The binder covered a mostly helical surface of a DUF732 domain-containing protein from Micrococcaceae, where aromatic and aliphatic side chains lay among charged ones. All structures and binding outcomes were computed, and none was measured.

Target sequence: MKARFNTRGTKHPGARLIAGLSALGLAAGLLTGCSNKDPDEALCEDFSQALKNANIESFSDFMRISDSEKLAQFGQDLKGAAEKNSTSELSDPIYLLAKMIDVQVKISEDMSNTEAQAQMRELGERATDPAMDDKAKQFAEKCPVFEEGRE

Starting binder: SKSELIKYNLEGFLVLVKHFFAGKSFTKEDFDEFMEKIDEIMNSDLSPEEKIEEILKVVKKVLEKILGKNKKKLIEEALKFAREFLKKVLLN

The predicted pose of the binder on its target:
């Protein structure tokens, strides 16, 4: 009888710590004045919060992330932002970005992981789809989170 | 293969750059050309150091197309990241 070794003692991964962060009431910057919640604006607020939670204030900060757990948490926060704001059509490219980050974590943990490499290829191809690309551009125009791109 | 690792990681990086900075669209043909150029460099007789420099030239051209040549500081920072990744793959 090959038993159910997996059916006991499961821990629920409900340790979502967003509650601790949500109490901060931070970011006066790009999210100020959003009292009437356009879905695109709500998406931008949650995207910006994900950046803040990861201490990403610049693209250089993002490039310096070497801790795979920190990168994975950022990917989870982006996925949450996209799911919470699914009524925004601009959530599609954010969800794609979150999946690409998740695959990048797998590659950083094992650079020989051919399945993760193939997943990255497929996600990259989806990003070149004209409809997806157009949505990503619209989001970046509505949510200009980094000053580096303005030089 | 190292070629696939380089291609797919740099692709992902370029998509991230495009996404964060409202970059100009590039076509599937541009994407295919990028992949073909990386394969050509990786299949060449160049030293690992020379392969890094040639790949960075390809990446720079894509970054210029996405961001515009006037974004020199941003392009330089992105190239620094790509160089460190390529060193890990080709010089480790």
């Amino acid at each position: 009888m090959k038993a159910r070794f997996n059916t006991r003692g499961t821990k629920h991964p409900g340790a979502r710590l967003i509650a601790g962060l949500s109490a901060l009431g931070l970011a006066a910057g790009l999210l100020t004045g959003c009292s009437n919640k356009d879905p695109d604006e709500a998406l931008c607020e949650d995207f910006s919060q994900a950046l803040k939670n990861a201490n990403i204030e610049s693209f250089s900060d993002f490039m310096r992330i070497s801790d795979s757990e920190k990168l994975a948490q950022f990917g989870q926060d982006l996925k949450g932002a996209a799911e919470k704001n699914s009524t925004s059509e601009l959530s599609d490219p954010i969800y794609l970005l979150a999946k690409m980050i998740d695959v990048q974590v797998k590659i950083s943990e094992d650079m020989s992981n051919t399945e993760a490499q193939a997943q990255m290829r497929e996600l990259g191809e989806r990003a070149t789809d004209p409809a997806m690309d157009d949505k990503a551009k619209q989001f970046a125009e509505k949510c200009p989170v980094f000053e580096e791109g303005r030089e | 293969s190292k070629s696939e690792l380089i291609k797919y990681n740099l692709e992902g990086f370029l998509v991230l750059v495009k996404h964060f900075f409202a970059g100009k669209s590039f076509t599937k043909e541009d994407f295919d050309e990028f992949m073909e150029k990386i394969d050509e460099i990786m299949n060449s007789d160049l030293s690992p150091e020379e392969k890094i420099e040639e790949i960075l030239k390809v990446v720079k051209k894509v970054l210029e197309k996405i961001l515009g040549k006037n974004k020199k500081k941003l392009i330089e920072e992105a190239l620094k990241f790509a160089r460190e990744f390529l060193k890990k793959v080709l010089l480790n």

The binder's first helix made most of the contacts. Each candidate was built on and compared with the parent, the best design up to that point.

## Candidate 1

Val15Ile and Leu16Glu altered the first helix, where Val15 touched target Met100 and Ala127, and Leu16 touched target Phe62, Leu97 and Ile101. With these edits made, binding was predicted to be better, and this became the parent. Ile15 additionally reached target Gly124, perhaps filling space better. Glu16 lost target Ile101, so its contacts suggested no benefit.

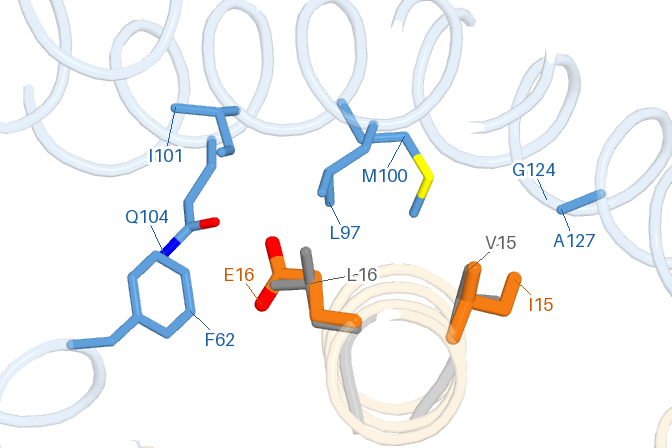
Val15Ile and Leu16Glu (old side chains gray, new orange) with target residues (blue) including Phe62, Leu97 and Gly124. The close-ups each come from a single predicted structure, whose polar contacts are dashed; the text goes by what most predictions agree on, which may be fewer bonds.

## Candidate 2

Phe21Tyr changed a ring lying against target Phe59, Phe146, Glu148 and Gly149, while Lys88Ala removed a side chain grazing target Met111. Bearing both, the binder was predicted to bind less strongly, and the parent stayed. Tyr21 traded target Glu148 and Gly149 for Glu147, and Ala88 made no stable contact. Either change could have been responsible.

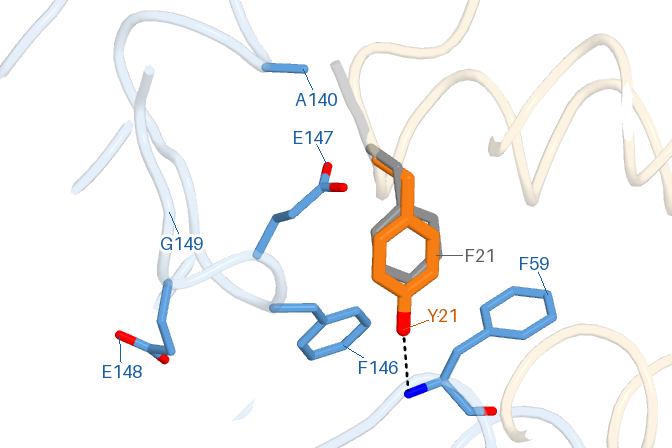
Phe21Tyr with target Phe59, Phe146, Glu147 and Glu148.

## Candidate 3

His19Met replaced a residue that hydrogen-bonded to the backbone of target Pro93 and touched Leu97 and Ala136. Phe81Tyr changed a fourth-helix ring resting on target Met63. The computed verdict was an improved binder, and both edits were carried forward. Met19 lost Pro93 but kept the other partners, and Tyr81 kept Met63. Flexible, nonpolar methionine may have suited this hydrophobic patch better.

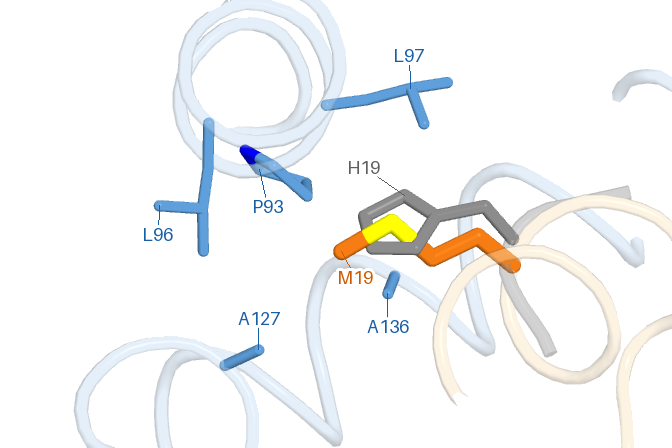
His19Met with target Pro93, Leu97 and Ala136.

## Candidate 4

Phe21Asn removed the ring beside target Phe59, Phe146, Glu148 and Gly149. Lys28Arg changed a second-helix residue that brushed target Thr128. With these edits, the modelled binder held the target more firmly and became the parent. Asn21 touched only Phe59, Arg28 settled against Thr128, and binder Phe20 gained target Phe74. Less bulk at position 21 may have let its neighbor sit deeper.

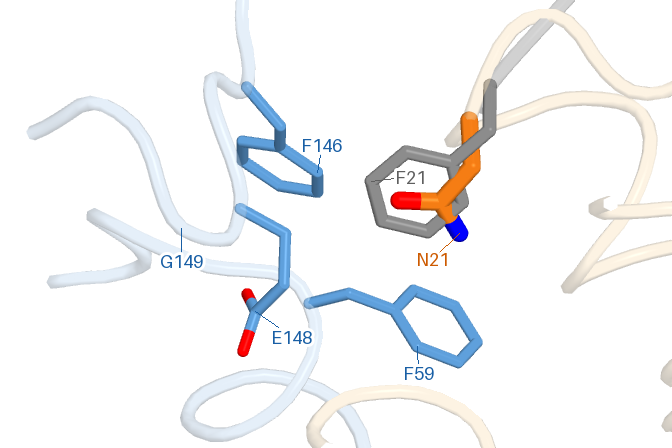
Phe21Asn with target Phe59, Phe146 and Glu148.

## Candidate 5

Asn21Tyr enlarged the residue on target Phe59, and Gly23Phe replaced a loop glycine that skimmed target Lys137. For this pair, the model expected binding to fall sharply, and neither edit was kept. Tyr21 reached target Phe146 and Phe23 grazed Glu148, but binder Phe20 lost target Phe62 and Phe74. The added rings may have displaced it.

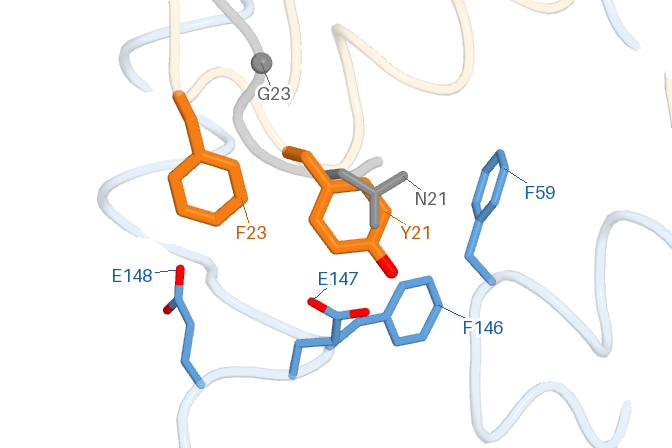
Asn21Tyr and Gly23Phe with target Phe59, Phe146 and Glu148.

## Candidate 6

Asn21Phe restored the original ring beside target Phe59, and Phe31Asn replaced a second-helix ring on target Thr128. If both were made, predicted binding was far poorer, so the parent stood. Phe21 regained target Phe146 and Glu148, and Asn31 still touched Thr128. Bulk at position 21 or lost hydrophobic support at 31 could have been the cause.

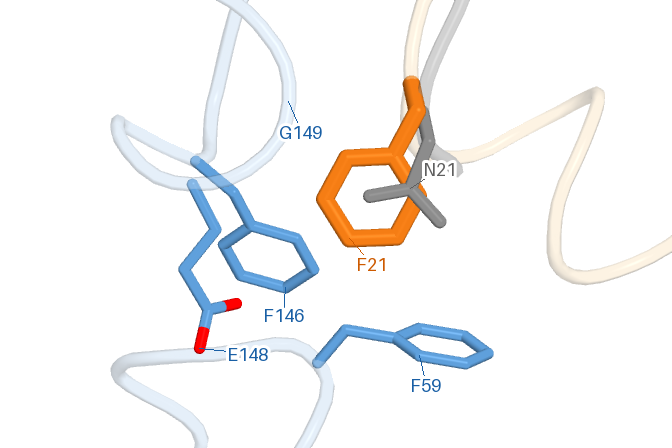
Asn21Phe with target Phe59, Phe146 and Glu148.

## Candidate 7

Phe20His changed a ring nestled among target Phe47, Phe59, Phe62, Phe74, Leu97 and Phe146. Glu77Arg replaced a fourth-helix residue hydrogen-bonded to target Ser60. Bearing these edits, the binder was expected to bind much less strongly, and both were dropped. His20 lost Phe47, Phe62, Phe74 and Leu97, suggesting that a polar ring suited the pocket poorly. Arg77 formed a salt bridge with target Asp61 but approached the like-charged Arg64.

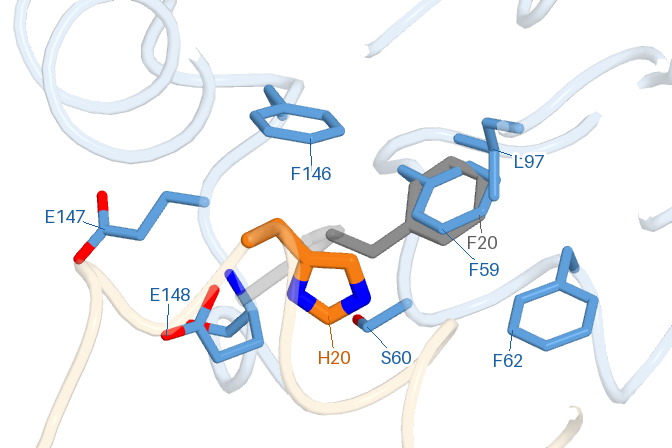
Phe20His with target Phe59, Phe62, Leu97 and Phe146.

## Candidate 8

Thr27Glu changed a loop residue with no stable target contact, and Val89Ala shortened one that brushed target Met111. The predicted verdict was a roughly equivalent binder, and the parent remained. Glu27 found no partner and Ala89 still brushed Met111, consistent with both positions being peripheral.

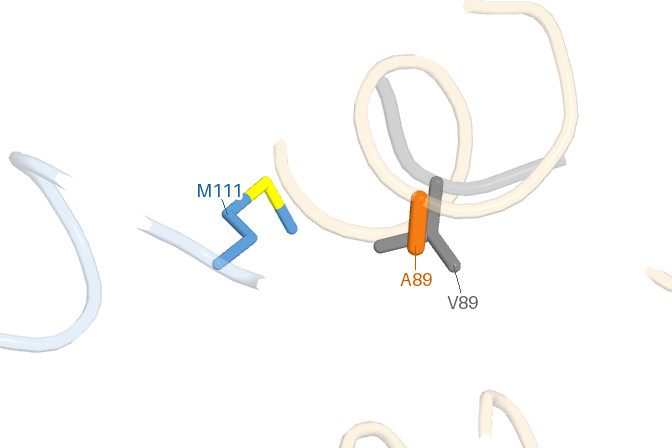
Val89Ala with target Met111.

## Candidate 9

Glu16Gln neutralized the residue on target Phe62, and Phe26Trp enlarged a loop ring that grazed target Thr128. With both, the modelled binder held the target less firmly and was set aside. Gln16 kept Phe62 and added a hydrogen bond to target Gln104, while Trp26 still only grazed Thr128. The contacts did not explain the decline.

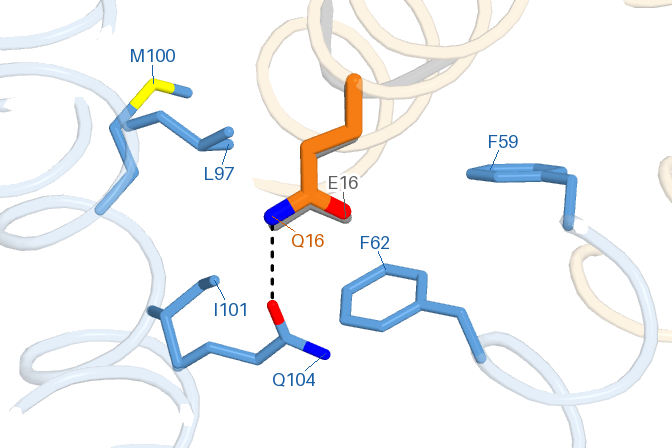
Glu16Gln with target Phe62 and Gln104.

## Candidate 10

Glu16Ala shortened the residue on target Phe62, and Lys61Glu reversed a third-helix charge with no lasting target contact. The model expected binding to fall, and the parent was retained. Ala16 still touched Phe62 and Glu61 had no partner, but the binder shifted, its Phe13 and Val17 leaving target Phe59. A longer side chain at position 16 may have helped keep the helix in register.

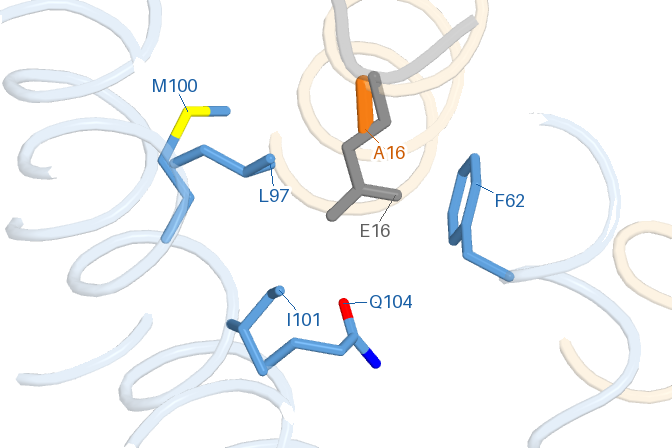
Glu16Ala with target Phe62, Leu97 and Gln104.

## Candidate 11

Met19Ile changed the residue on target Leu97 and Ala136, and Ala78Trp enlarged a fourth-helix residue just touching target Met63. With these edits made, predicted binding was far poorer, and neither was kept. Ile19 only skimmed its partners. Trp78 met target Phe59 and Met63 and hydrogen-bonded to Ser60, while binder Asn21 and Leu74 lost Phe59. Shorter reach at 19 and crowding at 78 were both plausible causes.

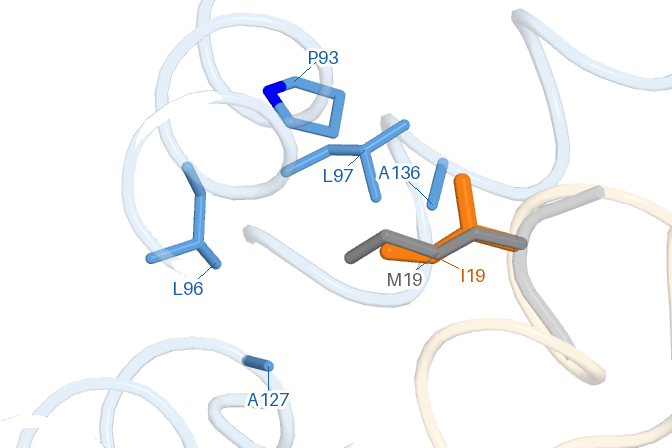
Met19Ile with target Leu97 and Ala136.

## Candidate 12

Leu5Phe changed a first-helix residue on target Met111 and Gln117, and Lys18Glu replaced the salt-bridge partner of target Asp133. Bearing both, the binder was predicted to bind less strongly, and the parent stayed. Phe5 exchanged Gln117 for target Ile107. Glu18 put a negative charge beside Asp133, probably turning attraction into repulsion.

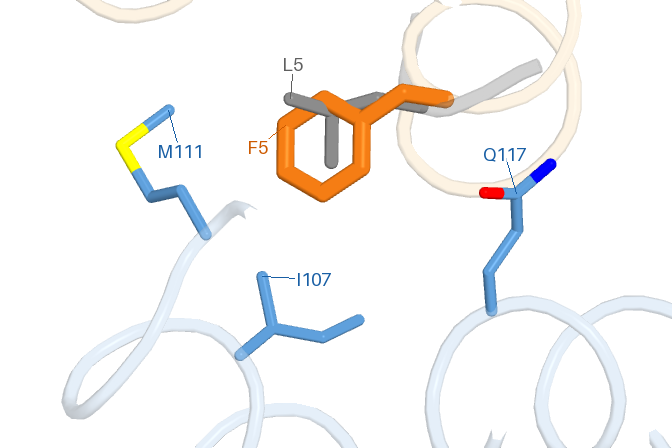
Leu5Phe with target Ile107, Met111 and Gln117.

## Candidate 13

Ile15Leu altered the residue on target Met100, Gly124 and Ala127, and Glu16Lys reversed the charge beside target Phe62. The computed verdict was a severely impaired binder, which was discarded. Leu15 lost Ala127 and Lys16 kept Phe62, while binder Phe13 lost target Phe59 and binder Phe20 lost target Phe74. Altered branching or charge may have unseated the helix.

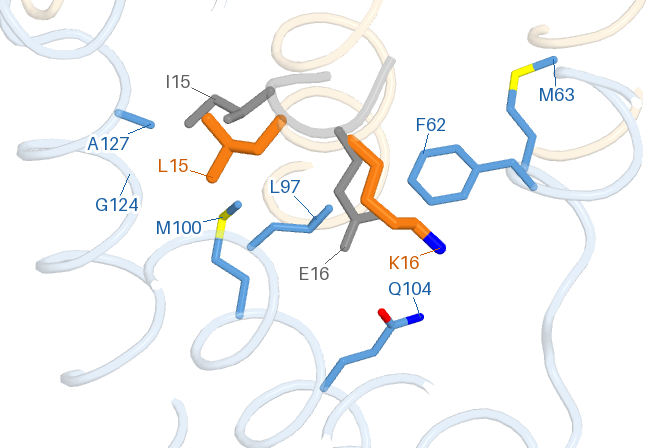
Ile15Leu and Glu16Lys with target Phe62, Met100 and Ala127.

## Candidate 14

Glu11Ser shortened a first-helix residue on target Gly124, and Ala78Arg lengthened the one grazing target Met63. With both, the modelled binder held the target less firmly, leaving the parent in place. Ser11 lost contact, while Arg78 lay against Met63 and hydrogen-bonded to the backbone of target Ser60. Binder Phe13 and Val17 left target Phe59, again suggesting that bulk at 78 disturbed nearby packing.

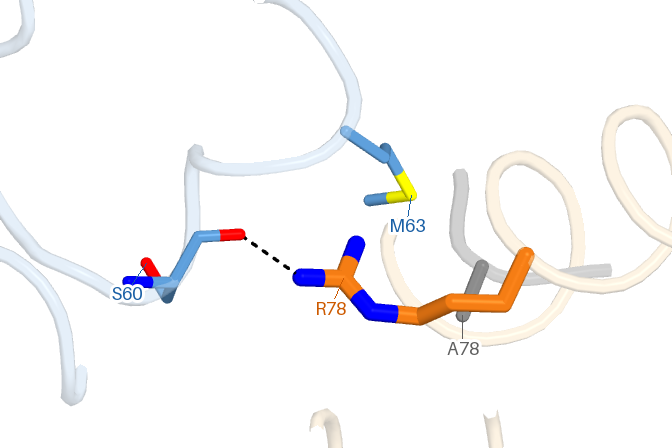
Ala78Arg with target Ser60 and Met63.

## Candidate 15

Ser1Asp changed the terminal residue brushing target Gln117, and Glu77Asp shortened the hydrogen-bond partner of target Ser60. The model expected binding to hold about level, and the parent stood. Both interactions persisted, suggesting that either acid could serve at position 77.

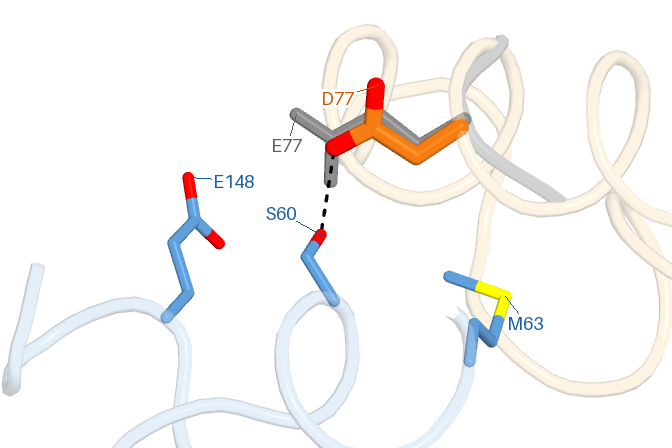
Glu77Asp with target Ser60, Met63 and Glu148.

## The final design and the target's preferences

Candidate 4 was the best overall, carrying Val15Ile, Leu16Glu, His19Met, Phe21Asn, Lys28Arg and Phe81Tyr. It was predicted to bind far better than the starting design, with a confidently modelled interface.

Final binder: SKSELIKYNLEGFLIEVKMFNAGKSFTREDFDEFMEKIDEIMNSDLSPEEKIEEILKVVKKVLEKILGKNKKKLIEEALKYAREFLKKVLLN

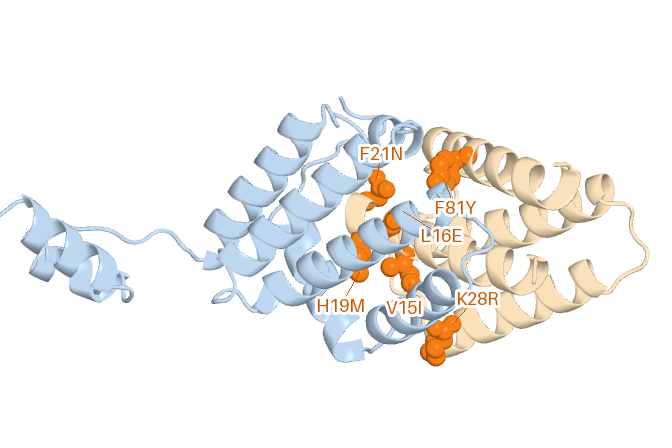
The final complex, with the target pale blue, the binder pale orange and side chains differing from the start as orange spheres.

Because edits came in pairs, individual preferences remained inferences. The predictions favored a hydrophobic first-helix face, with Phe20 in the target's aromatic pocket, Phe13 and Val17 on target Phe59, Ile15 between target Met100 and Ala127, and flexible Met19 on target Leu97. They also favored Glu16, for unclear reasons, and a small polar residue at 21. Around this core, the best model placed Lys18 against target Asp133, an acid at 77 by target Ser60, Arg28 and Phe31 on target Thr128, and Tyr81 on target Met63.

The predictions disfavored designs with a polar ring at binder position 20, aromatic residues at 21, large side chains at 78 or a negative charge at 18. New hydrogen bonds and salt bridges did not improve predicted binding when the first helix's hydrophobic packing was lost.